A protein surface that mixes exposed nonpolar side chains with charged ones poses a double problem: a binder must cover the former closely without stranding the latter away from water or a partner. The site considered here, on a winged helix-turn-helix transcriptional regulator from a Solirubrobacterales bacterium, is of this kind, with leucine, proline, valine and alanine along a helix and lysine, histidine and arginine nearby.

The target sequence was: MLYRSVKYKHNSLDAVLAALADPTRRAIAERLTQGPASVSELAEPFQVTLPAIVKQLAVLEHAGLVEHQKDGRVRYFTLIPEPLESVADWLERYGNFWRERFDGLHHYLRSEHETSP

The starting design, a minibinder of 75 residues, was: MSLRYANFSEEVLEEIRSSAEEFVELYIAFGFNTFEDFREEAMSYGGNYDDEDDRLAMEVFFDLAIEMFRERIAQ

Folding the sequences together gives this model.
Amino acid sequence: MLYRSVKYKHNSLDAVLAALADPTRRAIAERLTQGPASVSELAEPFQVTLPAIVKQLAVLEHAGLVEHQKDGRVRYFTLIPEPLESVADWLERYGNFWRERFDGLHHYLRSEHETSP
Amino acid sequence: MSLRYANFSEEVLEEIRSSAEEFVELYIAFGFNTFEDFREEAMSYGGNYDDEDDRLAMEVFFDLAIEMFRERIAQ
């Protein structure tokens, strides 16, 4: 259906970064990398009400980062990892930037401690 | 779990109300425009809560969100 396609159009780098620009939402996403969890399980490490966690989960779902399904009487949330690939790709450029700087230092230190063949 | 509710103080009730308002605003912005669709989606976040305070907080949250949504689409 066309609406399902439109729903996923909001999975841009900006949308994912905006959704993760909150410590609580990042902690939720991190927990979900370890497996599915209920609202009660996700709320356990925080000093907030369950509604506050549900609101955060809704933000993550609108960004395409989580989905949920019912198993018996309990609702479980699962991480959708594909949108995070755009963030990972973007961050890789910074990793290469810093690696180039450290390669210079590493080369210098290694040449001081090695004998010429 | 019950320690985070502190007998539903004014601060806790404001957190619940604020969460409901933000939840509704998110769904309005996402394009929900019928009560039935919103109610179905909102209630999909419901679950079995062992803690009585958790259960009550979620009930208050959903009641507020439903009322707020009805008001928003009536305008």

All structures and outcomes described here were computed, and none was checked by experiment. Each mutant was made from, and compared with, the best design available at that point, called the template.

## M1R and S19N

In the starting binder, Met1 only grazed the target's Glu44, while Ser19, in helix 2, rested against the target's Pro51. The M1R/S19N mutant was predicted to bind about as strongly as the template, and was not kept. Arg1 found no lasting partner, whereas Asn19 reached the target's Ala52 and Lys55 as well as Pro51. This wider contact brought no evident gain.

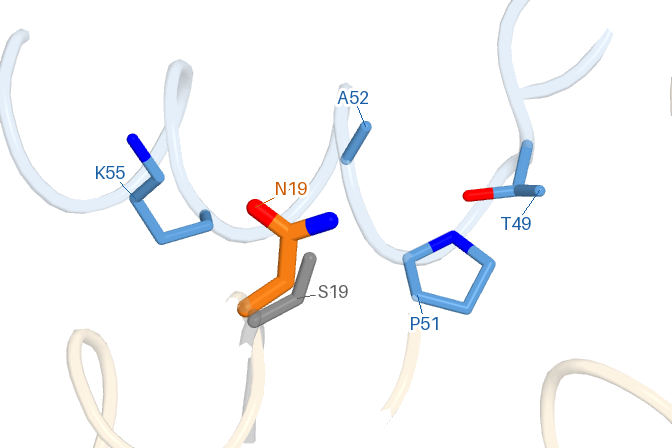
The S19N swap beside target Thr49, Pro51, Ala52 and Lys55, with the old side chain gray, the new one orange and the target's residues blue. Dashes in these pictures mark polar contacts in a single prediction; the discussion ignores those that don't recur across predictions.

## D54T

Asp54, in binder helix 4, lay against the target's Leu50. Following D54T, the binder was predicted to hold the target far more weakly, and the swap was dropped. The complex could not be modelled reliably, so contacts offered no explanation. Threonine's branched side chain may have suited the helix poorly, or the lost charge may have mattered.

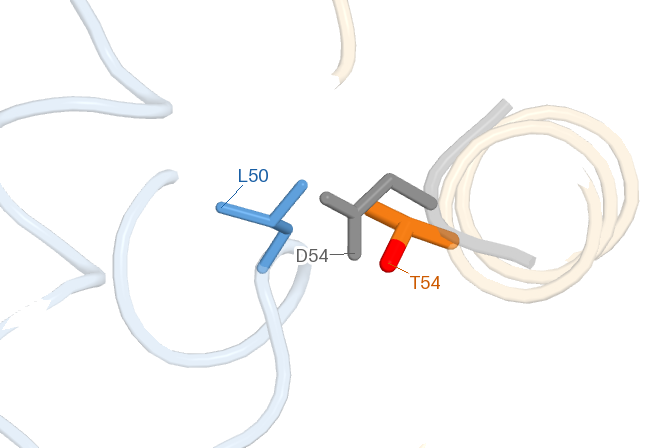
The D54T swap beside target Leu50.

## S19L

This swap put leucine in place of binder Ser19, next to the target's Pro51. The predicted outcome was a much looser binder than the template, which was retained. No dependable binding geometry emerged. Since asparagine had been tolerated here, size alone was an unlikely cause; leucine's shape or lack of polarity was more plausible.

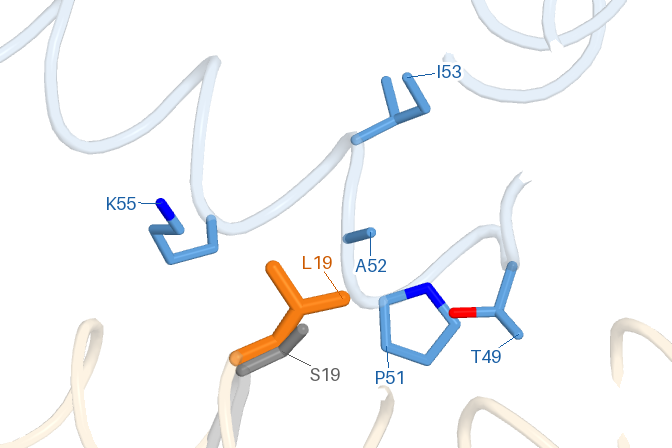
The S19L mutant laid onto the template's pose, with target Thr49, Pro51, Ala52, Ile53 and Lys55.

## L26M and D54Y

Leu26, in binder helix 2, covered the target's Ala58, Val59 and His62, and binder Asp54 adjoined the target's Leu50. The L26M/D54Y mutant was expected to bind far less strongly, and was discarded. Its placement on the target was uncertain. The earlier D54T result cast suspicion on the loss of aspartate, although L26M could also have contributed.

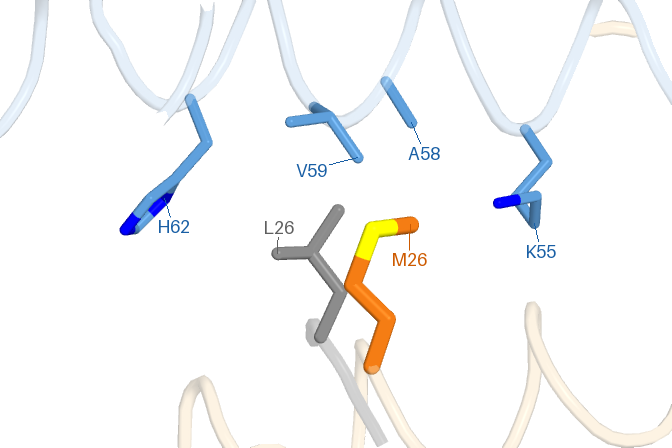
The L26M swap among target Lys55, Ala58, Val59 and His62.

## S44N

Ser44, in binder helix 3, formed a backbone hydrogen bond to Arg75 on a target strand. Following S44N, modelled binding was far weaker, and the template stood. No trustworthy pose was obtained. Asparagine offers the same backbone groups, so its larger side chain perhaps crowded the strand or altered the local conformation.

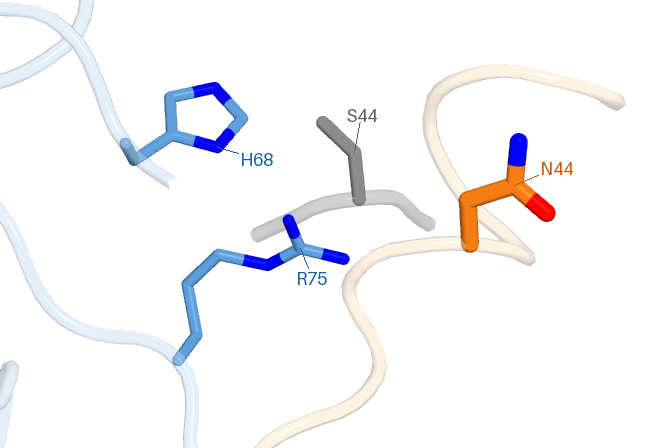
The S44N mutant laid onto the template's pose, near target His68 and Arg75.

## I16Y and F23A

In binder helix 2, Ile16 touched the target's Thr49 and Pro51, and Phe23 lay over the target's Val54, Lys55 and Ala58. Together the swaps gave a binder predicted to be much looser than the template, and neither was kept. The mutant could not be placed with confidence. Crowding by tyrosine or a cavity left by alanine could each have been responsible.

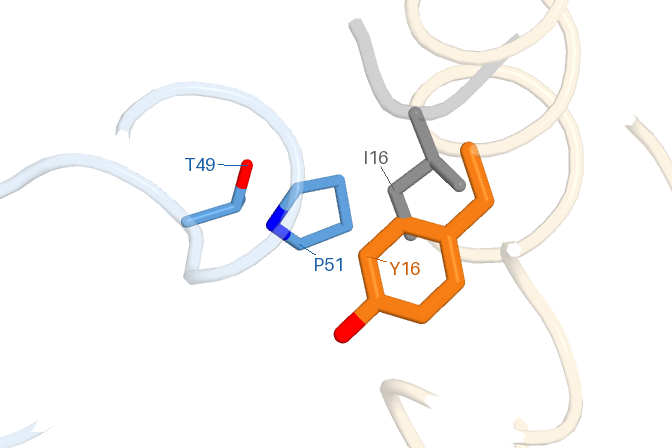
The I16Y swap beside target Thr49 and Pro51.

## E22K

Glu22, in binder helix 2, formed a salt bridge with the target's Lys55. The E22K mutant was predicted to bind about as strongly as the template, which remained in place. Lys22 still touched Lys55, now with like charges close together. Binder Ser44 gained a hydrogen bond to the target's His68, while binder Phe23 and Tyr45 lost contact with the target's Lys55 and Leu57, respectively. The salt bridge probably contributed little, as is common for ion pairs screened by water.

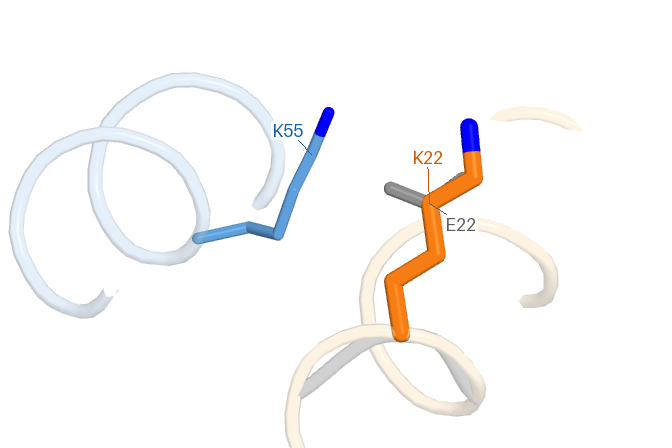
The E22K swap beside target Lys55.

## M58L

Met58, in binder helix 4, spanned the target's Leu50, Pro51 and Val54. Following M58L, the binder was predicted to bind more weakly, so methionine stayed. Leu58 no longer reached Val54; binder Ile16 also parted from the target's Thr49 and Pro51, and binder Tyr27 from the target's His62. The long, flexible methionine apparently fitted this nonpolar patch in a way that the shorter, branched leucine could not.

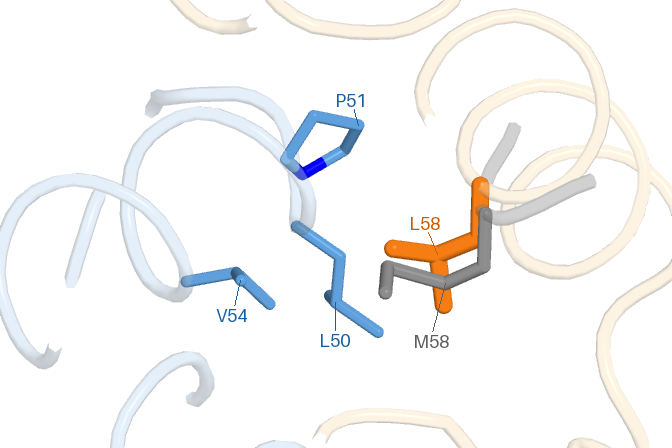
The M58L swap against target Leu50, Pro51 and Val54.

## Y27F and F61I

Binder Tyr27, in helix 2, met the target's His62, and binder Phe61, in helix 4, covered the target's Pro51 and Val54. The computed outcome was a binder on par with the template, and it was not adopted. Phe27 only brushed the target's Ala58, and Ile61 kept Pro51 alone. The binder shifted, separating its Glu15 from the target's Thr49 but bringing its Phe30 onto the target's Ala58 and Val59. These gains, with a backbone hydrogen bond from binder Gly46 to the target's Arg75, may have offset the losses.

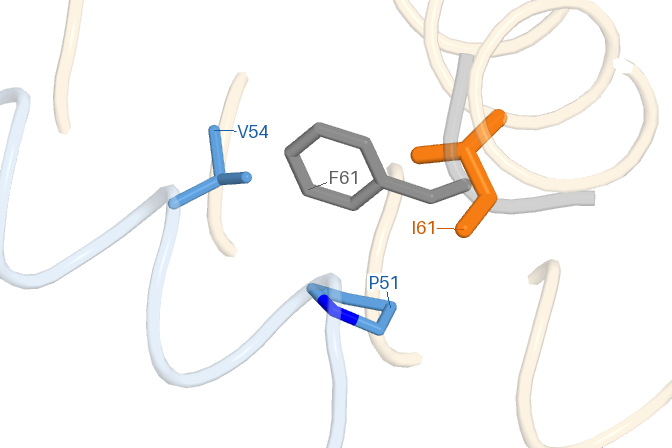
The F61I swap beside target Pro51 and Val54.

## E15D and I16Q

Binder Glu15 hydrogen-bonded to the target's Thr49 and touched its Val48 and Ala52, while the adjacent Ile16 met the target's Thr49 and Pro51. The E15D/I16Q mutant was expected to bind about as strongly as before, leaving the template unchanged. Asp15 made no steady contact, and Gln16 scarcely reached Pro51. In the shifted pose, binder Ser19 and Phe23 lost contacts, while binder Tyr27 and Phe30 settled on the target's Ala58. One end of helix 2 seemingly compensated for the other.

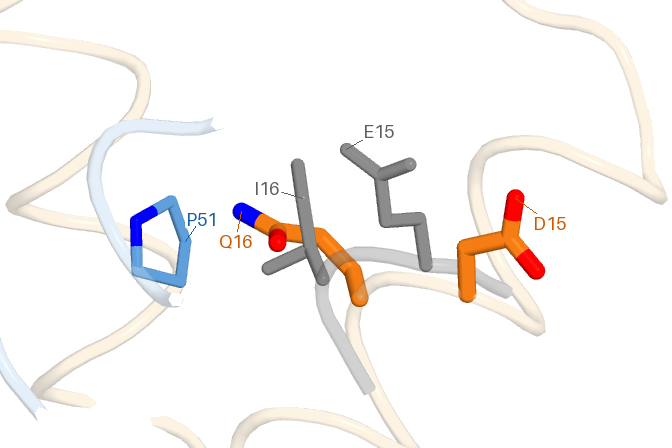
The E15D and I16Q swaps near target Pro51, with the old binder laid onto the new pose.

## F30Y and A57Q

Binder Phe30, in helix 2, touched the target's Lys7 and His62, and binder Ala57, in helix 4, its Pro51. Following F30Y and A57Q, predicted binding was about as strong as before, and neither was carried forward. Tyr30 kept only His62. Gln57 added contact with the target's Thr49 and a hydrogen bond to the backbone of its Leu50, which perhaps merely repaid the cost of displacing water.

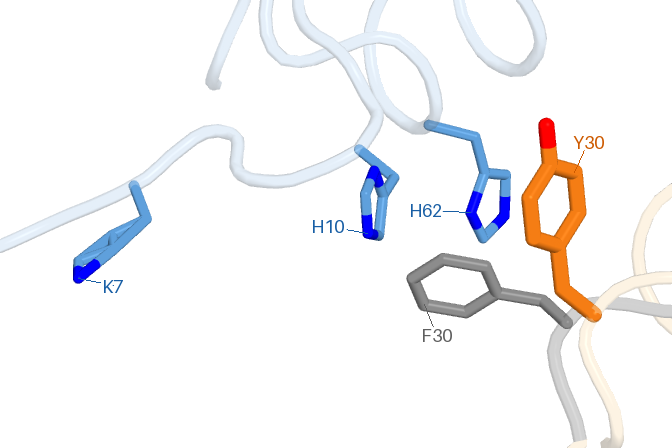
The F30Y swap near target Lys7, His10 and His62.

## N48D

Asn48, in a binder loop, lay against the target's Arg73, and their backbones were hydrogen-bonded. With N48D, the predicted outcome was a tighter binder, which became the template. Asp48 preserved these interactions and added a salt bridge to Arg73, while binder Gly46 gained a backbone hydrogen bond to the target's Arg75. Aspartate closely resembles asparagine in shape, so it probably supplied a complementary charge without spoiling the fit.

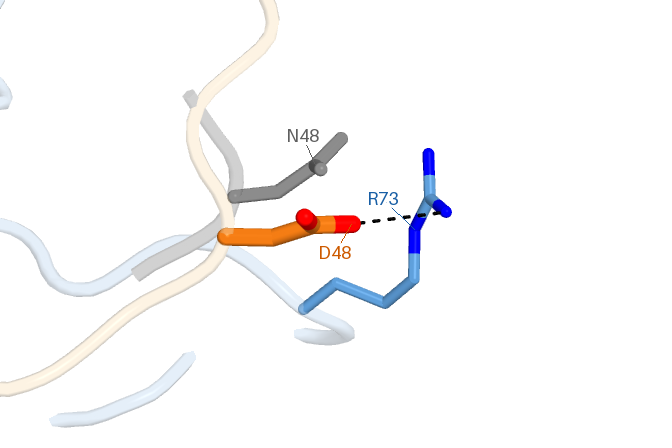
The N48D swap beside target Arg73.

## Y27T and E41D

In the new template, Tyr27 touched and hydrogen-bonded to the target's His62. Glu41, in binder helix 3, formed a salt bridge with the target's Lys7 but also lay near its Glu61. The Y27T/E41D mutant was predicted to bind less strongly, and was set aside. Thr27 hardly reached His62, Asp41 hydrogen-bonded to the target's Tyr8 instead of pairing with Lys7, and binder Tyr45 lost the target's His68. Shorter reach was a plausible cause, although neither swap was tested alone.

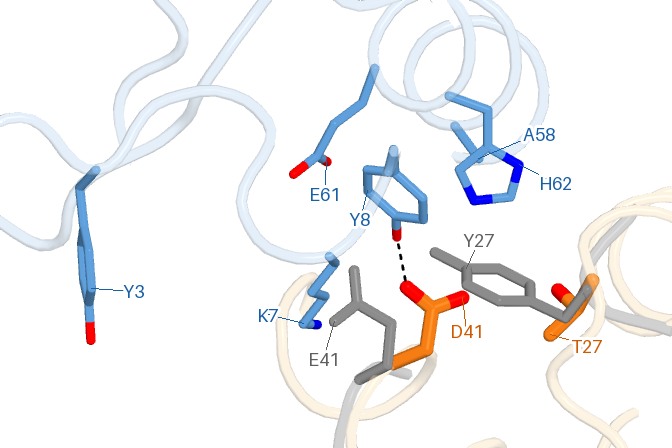
The E41D and Y27T swaps with target Tyr3, Lys7, Tyr8, Ala58, Glu61 and His62.

## F32W and I66F

Neither Phe32, in a binder loop, nor Ile66, in binder helix 4, had a steady target contact. Following F32W and I66F, the binder was predicted to bind more strongly, and both swaps entered the template. Trp32 lay against the target's Lys7, whereas Phe66 still had no lasting partner on the target. Binder Ser44 gained a hydrogen bond to the target's His68, and binder Gly46 lost its bond to the target's Arg75. The larger indole ring may have extended the interface, but an indirect effect of Phe66 could not be excluded.

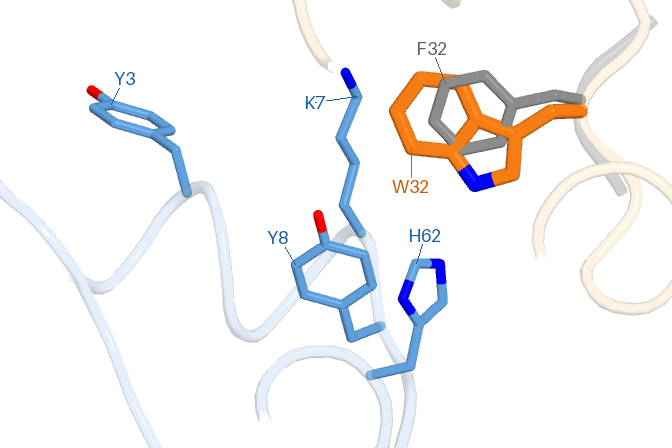
The F32W swap near target Tyr3, Lys7, Tyr8 and His62.

## V12D and F30H

In binder helix 2, Val12 skimmed the target's Thr49 and Phe30 rested on its His62. The modelled outcome was binding comparable to that of the template, which was retained. Asp12 now contacted Thr49, against which binder Glu15 no longer packed, and His30 still met His62. As with tyrosine earlier, another flat ring seemed an adequate substitute for Phe30.

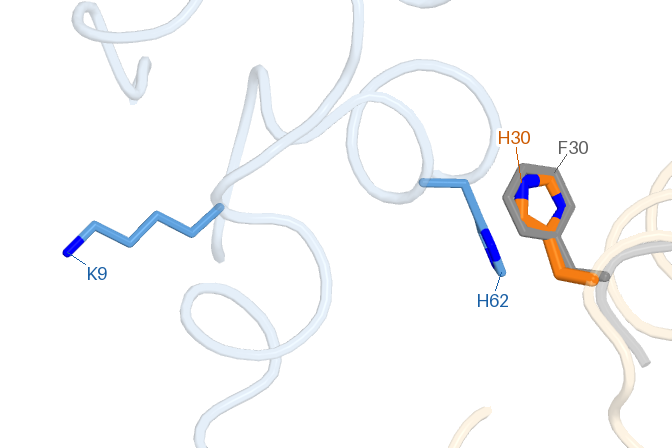
The F30H swap near target Lys9 and His62.

## G47P

Gly47, in a binder loop, made only glancing contact with the target's Arg73. The G47P mutant was predicted to bind about as strongly as the template, and was not kept. Pro47 had no persistent target contact, suggesting that the loop accepted a more rigid residue without profiting from it.

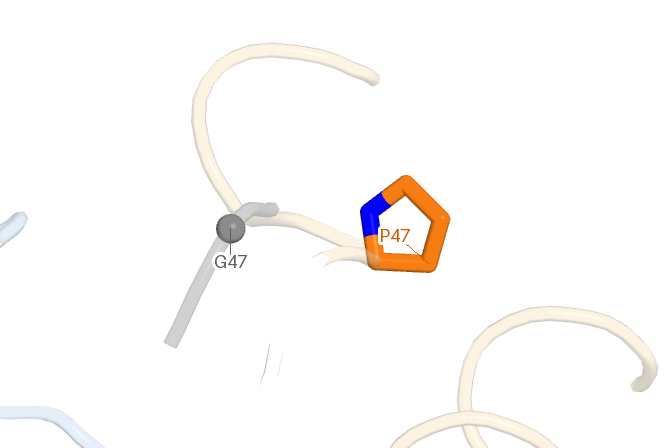
The G47P swap, with the old binder laid onto the new pose and no target residue close enough to be drawn.

## The resulting design and its interface

The best design overall carried F32W, N48D and I66F, and was predicted to bind more strongly than the starting design, through a confidently modelled interface.

Its sequence was: MSLRYANFSEEVLEEIRSSAEEFVELYIAFGWNTFEDFREEAMSYGGDYDDEDDRLAMEVFFDLAFEMFRERIAQ

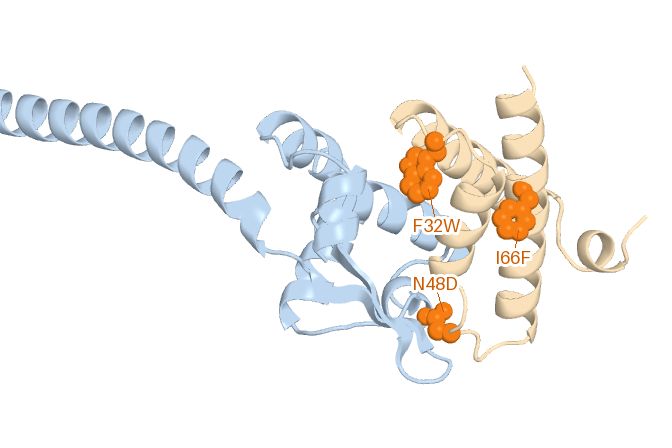
The whole final complex, with the target pale blue, the binder pale orange and the side chains that differ from the start as orange spheres.

The predictions favored a binder that covered the target's helix from Leu50 to His62 with largely nonpolar side chains: Phe23, Leu26, Tyr45, Met58 and Phe61. Of these binder residues only Met58 was varied alone, and its long, flexible chain was preferred to leucine. Binder Tyr45, which also hydrogen-bonded to the target's Glu61, was never changed.

At the margins, the models favored aspartate at binder position 48, near the target's Arg73, although that salt bridge was not among the contacts of the final model. They also favored binder Trp32, against the target's Lys7, in combination with Phe66. Binder positions 15, 22, 30 and 61 accepted the swaps tried, and added contacts did not by themselves ensure a gain.

The changes to avoid in the binder, according to the predictions, were leucine at position 19 or 58, asparagine in place of the small Ser44, and replacement of Asp54 by threonine or, alongside L26M, by tyrosine. The pairs I16Y/F23A and Y27T/E41D were likewise disfavored, which made keeping the aromatic rings at binder positions 23 and 27 the cautious choice.